# Substitutions in a minibinder directed at Thorsellia dTTP/UTP pyrophosphatase

The target was the dTTP/UTP pyrophosphatase of Thorsellia.

Target sequence: MQQTLFLASTSPRRFELLSSLDIPFDVLHINVPEIKSPNELPETYVQRLSRDKAIAGIEMTIGKRIVIGADTIGVLDDLVLEKPRDESDAILMLKQLSGRTHTVLTGLTVATETKSITDVIKAEVTFRKLSEEEIIKYVATKEPLDKAGSYGIQGRGGAFVKSINGNYQAIIGLPLAHLIEMLSDIK

Starting binder sequence: MSKEEKEAKKLYRELKKLVKKYPKDFEDPVVQSRFEYLEYLIEKGEYKVFRKQYKIYLKRVEKAIAEQ

A model of the two together, with the target as the first chain:
Amino acid sequence: MQQTLFLASTSPRRFELLSSLDIPFDVLHINVPEIKSPNELPETYVQRLSRDKAIAGIEMTIGKRIVIGADTIGVLDDLVLEKPRDESDAILMLKQLSGRTHTVLTGLTVATETKSITDVIKAEVTFRKLSEEEIIKYVATKEPLDKAGSYGIQGRGGAFVKSINGNYQAIIGLPLAHLIEMLSDIK
Amino acid sequence: MSKEEKEAKKLYRELKKLVKKYPKDFEDPVVQSRFEYLEYLIEKGEYKVFRKQYKIYLKRVEKAIAEQ
């Protein structure tokens, strides 16, 4: 029996990335608590969330299968960048990111019914200095309001990014090169 | 409601009606998850991704029906 591939993520960006591999897969709509434990390091947190999502996908499916779990966070000054609460919060977050380098961490888990592999992939994103006017205009588009760190690199927020050190797809949320190796290793 | 939203909702309802003819399949958690994802994509205005997923799911449904 051929293994069935599942993506335990509703992210449209991860769907599009995985689709580029021309491997059949199904998307699982899962809900896991996205609450960081006290003293949990950001790297540990994102790995745990990716694992929780993959395991939830295993638990809702049957048969021979592989489930991909992923989670992506930004980190500035050792603090996890959350989704903004409102437009004012998004403006403040973007002011904090302006002219600085922050880290993007993607936790990635590949699981079968009997085992799993989890990794974290890092990238650094450097913003140019942003004027208050352009921040306000960007937030008015509503693009940042459902995004951790208050920006989307593939959208209008891409114009804020001066440089990247690391894997671009990890910033989007699904580093395909790492995923391919993990899919090979879990076999 | 936009033209894209109206069309997506129509396609969603038609596919759901088709699958509901097969209650055991409709109750499968994976099948339920497919419809939850399509609904989520409509809610987020992600119509390009919606159409890609819709076509994939429709092909699977048609194949399953043909195998009966």

Binding was never measured, and every structure and outcome described here is a computational prediction.

## 1. Position 49

The first mutant changed V to A at binder position 49, in helix 4, and was predicted to bind more weakly than the starting design. V49 had rested against target P12, F15 and E16, whereas alanine only grazed P12. A salt bridge appeared between binder K52 and target E16, but it apparently could not make up for the lost packing. The starting design remained the template, the best design so far and the basis for the next mutant.

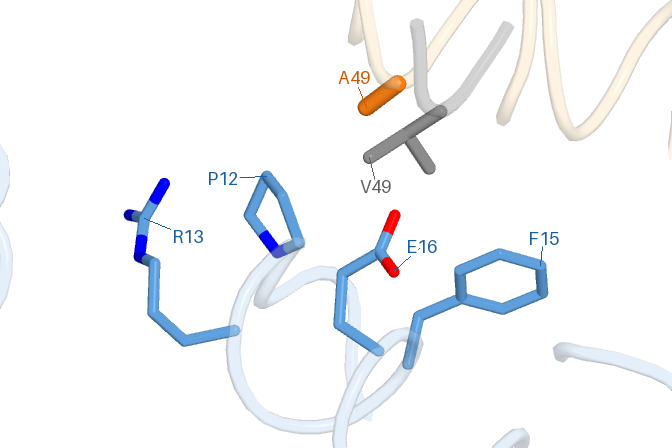
V to A at binder position 49 beside target P12, R13, F15 and E16, with the old side chain gray, the new one orange and target residues blue. In every panel, a dashed line is a polar contact in that particular model; only those that persist from model to model count as bonds in the text.

## 2. Position 37

Substituting Y to F at position 37, in helix 3, had a positive predicted effect. The tyrosine had lain against target T10 and V27; phenylalanine kept these contacts and added target F15, while binder V30 gained contact with target D26. Removing the hydroxyl probably suited the ring to these largely nonpolar surroundings. This mutant became the template.

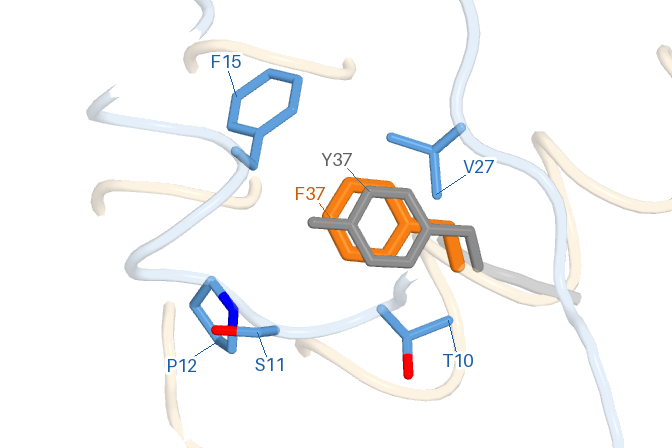
Y to F at position 37, with target T10, P12, F15 and V27.

## 3. Positions 52 and 57

With K to M at position 52 and Y to I at position 57, both in helix 4, the binder was predicted to bind more tightly. In the template, K52 formed a salt bridge with target E16. Methionine gave this up and lay against target F15 and E16, as befits a flexible, nonpolar side chain. Neither residue at position 57 touched the target consistently. The new packing was a plausible source of the gain, although the substitutions were not tested separately. Both were carried forward.

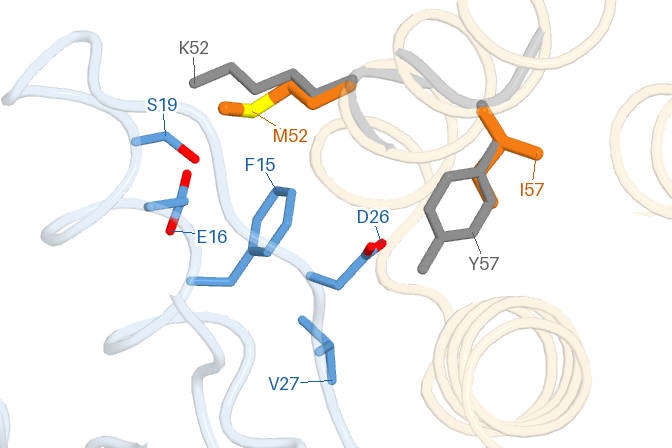
K to M at position 52 and Y to I at position 57, with target F15, E16, S19, D26 and V27.

## 4. Positions 46, 48, 49 and 60

This mutant combined E to Y at position 46, K to Q at 48, V to T at 49 and R to H at 60. The predicted effect was strongly negative, and the model could not place the binder reliably.

In the template, the loop residue E46 touched target P12 and paired with target R13. In helix 4, K48 brushed target E16, V49 covered target P12, F15 and E16, and R60 bonded to target D26 and the backbone of F25. Losing charge pairs while adding a hydroxyl at a packed site may have been too much, but no single substitution could be blamed. None was kept.

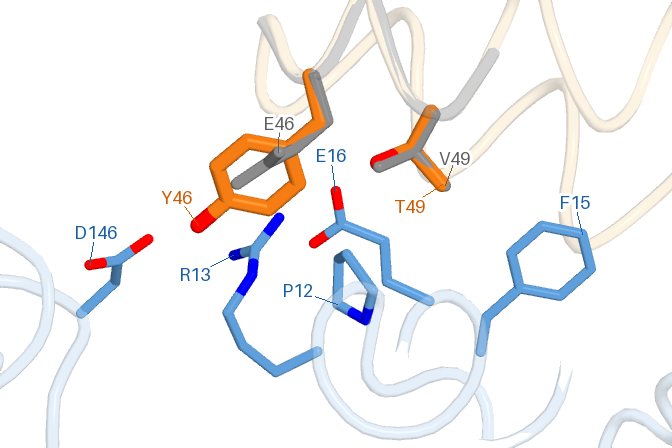
V to T at position 49 and E to Y at position 46, overlaid on the template's pose near target P12, R13, F15, E16 and D146.

## 5. Positions 44 and 56

Changing K to M at position 44 and I to M at position 56 left predicted binding essentially unchanged. At the end of helix 3, M44 only skimmed target D146, as the lysine had. In helix 4, I56 had hardly reached target F15, whereas M56 settled against both F15 and F25. This extra contact brought no evident benefit, and the template was retained.

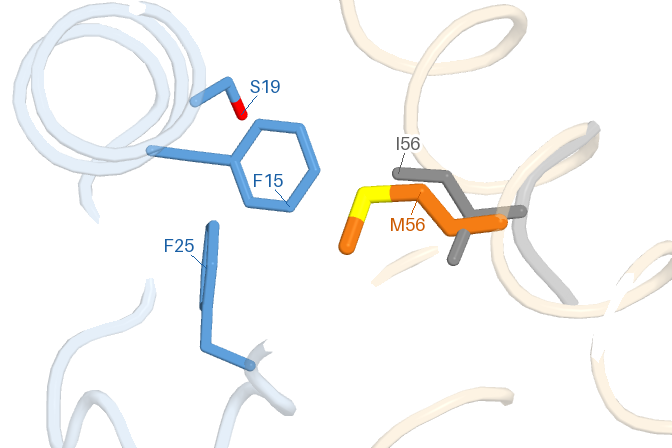
I to M at position 56, with target F15, S19 and F25.

## 6. Position 44

The predicted effect of K to E at position 44 was neutral. The lysine's marginal contact with target D146 disappeared, as might be expected when two carboxylates are brought near each other. Tolerance of a charge reversal suggested that this position contributed little, and the substitution was not adopted.

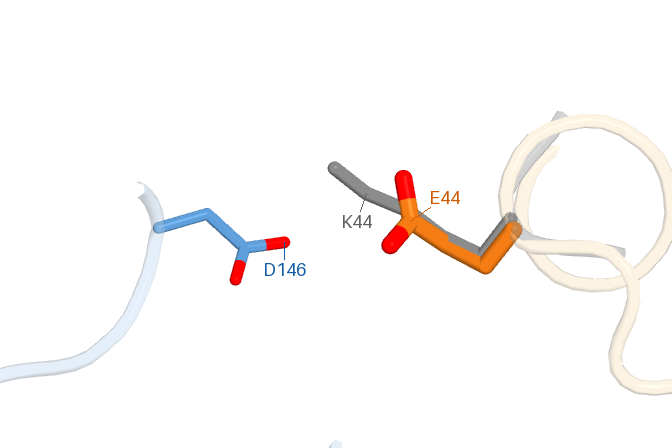
K to E at position 44, near target D146.

## 7. Position 56

On its own, I to M at position 56 was predicted to bind about as tightly as the template. Methionine again replaced a faint contact with target F15 by packing against F15 and F25. The contacts did not explain why this gave no gain. I56 was kept.

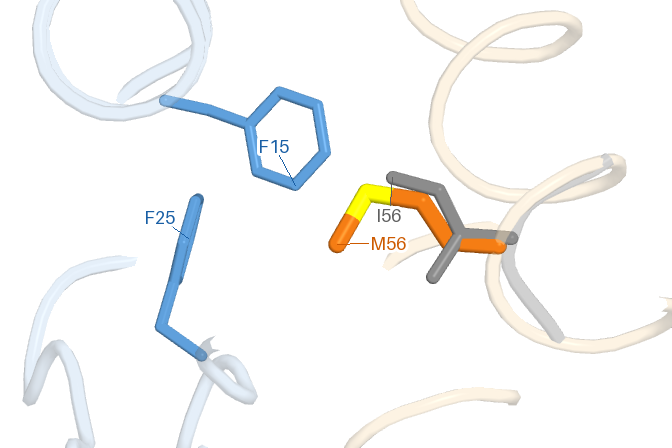
I to M at position 56, with target F15 and F25.

## 8. Position 53

Substituting Q to A at position 53, in helix 4, made no appreciable difference to predicted binding. Both residues lay against target F15, suggesting that the part of the side chain nearest the backbone was enough and the amide was dispensable. The template stayed as it was.

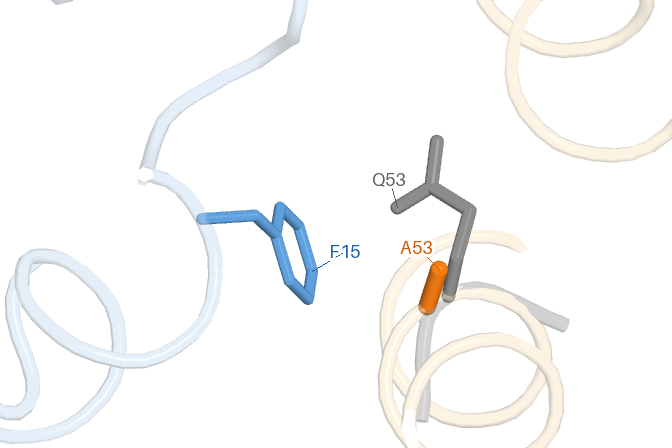
Q to A at position 53, beside target F15.

## 9. Positions 36 and 60

A mutant with E to Q at position 36 and R to Q at position 60 had a neutral predicted effect. In helix 3, Q36 rested on target H29 just as the glutamate had. Q60, however, lost the arginine's salt bridge to target D26 and its hydrogen bond to the backbone of target F25, keeping only a glancing contact with D26. Those bonds therefore seemed inessential, unless Q36 offset their loss. Neither substitution was kept.

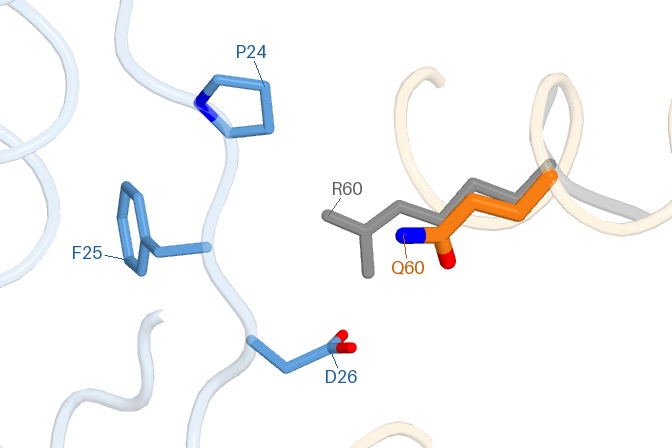
R to Q at position 60, with target P24, F25 and D26.

## 10. Position 29

After substitution of P to F at position 29, the binder was predicted to bind far more weakly, and no dependable binding orientation emerged. The proline, at the start of helix 3, had made only slight contact with target M60, too little to explain the result. A bulky ring may not have fitted there, or proline may have helped to initiate the helix. P29 was retained.

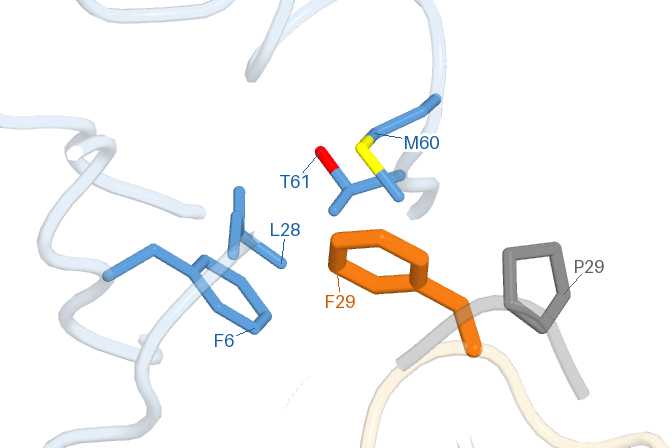
P to F at position 29, overlaid on the template's pose near target F6, L28, M60 and T61.

## 11. Positions 44 and 47

Pairing K to M at position 44 with Y to F at position 47 produced no clear change in predicted binding. Position 44 remained at the fringe of target D146, and neither ring at position 47, in helix 4, made lasting contact with the target. Unlike the same substitution at position 37, this one had no target surface to act on. The template was unchanged.

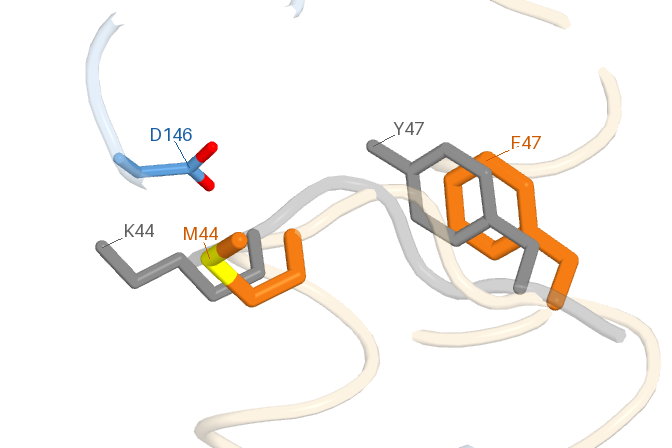
K to M at position 44 and Y to F at position 47, with target D146.

## 12. Positions 17, 36, 53 and 60

The next mutant carried K to A at position 17, E to L at 36, Q to A at 53 and R to K at 60, and its predicted effect was positive. Position 17, in helix 1, had no stable target contact before or after. L36 took over the packing against target H29, A53 stayed against target F15, and K60 preserved the arginine's bonds to target D26 and the F25 backbone.

Since these residues kept the same partners, the contacts did not account for the gain. Leucine may have offered the histidine ring a better nonpolar surface, but only A53 had been tested alone, with neutral effect. The whole set passed into the new template.

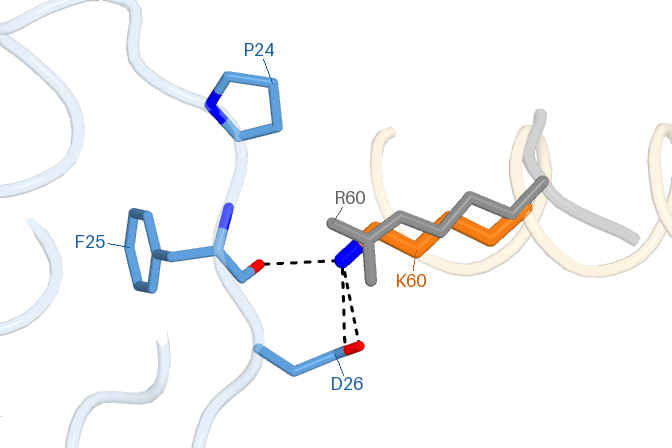
R to K at position 60, with target P24, F25 and D26.

## 13. Position 44

Introduced alone, K to M at position 44 was predicted to bind neither more tightly nor more weakly. In this template K44 formed a salt bridge with target D146, which methionine reduced to a passing contact. The bridge appeared to be worth little, perhaps because it lay at the edge of the interface. K44 stayed.

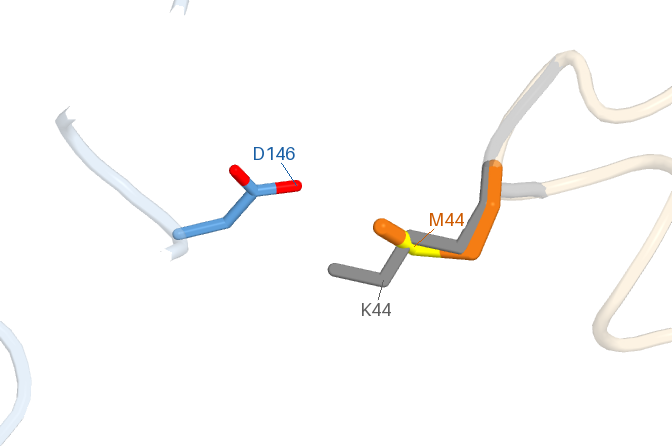
K to M at position 44, near target D146.

## 14. Positions 37, 40, 49 and 60

Combining F to H at position 37, Y to S at 40, V to A at 49 and K to S at 60 had a strongly negative predicted effect, leaving the binder's placement uncertain. F37 had contacted target T10, F15 and V27, Y40 had covered target T10 and P12, and V49 had lain on target P12, F15 and E16. K60 had bonded to target F25 and D26.

Smaller or more polar side chains probably stripped away much of this packing. A49 had already been unfavorable alone, but the share of each substitution here was unknown. The mutant was discarded.

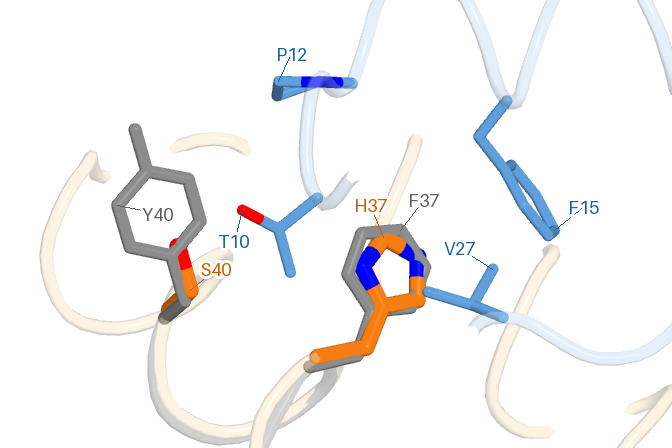
F to H at position 37 and Y to S at position 40, overlaid on the template's pose with target T10, P12, F15 and V27.

## 15. Position 6

For K to R at position 6, in helix 1, the predicted effect was neutral. The substitution conserved the charge, and neither side chain engaged the target persistently. It was not carried forward.

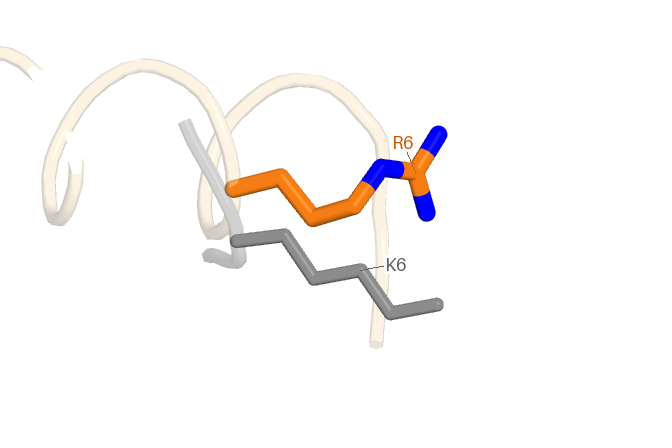
K to R at position 6, with no target residue close enough to be drawn.

## The final design and the preferences of the target

Mutant 12 was the best design overall and was predicted to bind far more tightly than the starting binder, with a confidently modelled interface. It differed from the start by A17, L36, F37, M52, A53, I57 and K60.

Final binder sequence: MSKEEKEAKKLYRELKALVKKYPKDFEDPVVQSRFLFLEYLIEKGEYKVFRMAYKIILKKVEKAIAEQ

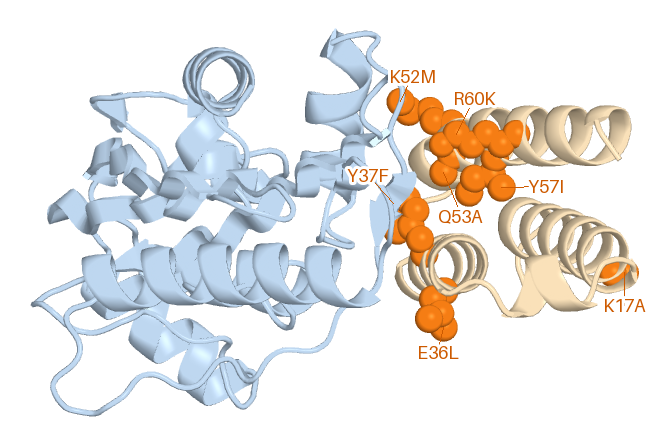
The final complex, with the target pale blue, the binder pale orange and side chains that differ from the start shown as orange spheres.

The predictions favored nonpolar packing from binder helices 3 and 4 around target T10, P12, F15 and V27. The clearest preferences were phenylalanine over tyrosine at binder position 37 and valine over alanine at 49. Binder Y40 and L41 also covered target P12, and alanine sufficed at 53. Binder M52, against target E16, and L36, against target H29, were favored only in combination with other substitutions.

Polar contacts surrounded this patch: binder R34 and K60 paired with target D26, binder E46 paired with target R13, and binder S33 bonded to the backbone of target H29. None of these was tested in isolation, although glutamine was tolerated at binder position 60 alongside Q36. Binder position 44 accepted positive, neutral or negative side chains, and added reach at 56 brought no gain.

The predictions argued against shrinking binder V49, replacing binder P29 with a bulky aromatic residue, and disturbing several of the central packing residues and charge pairs at once.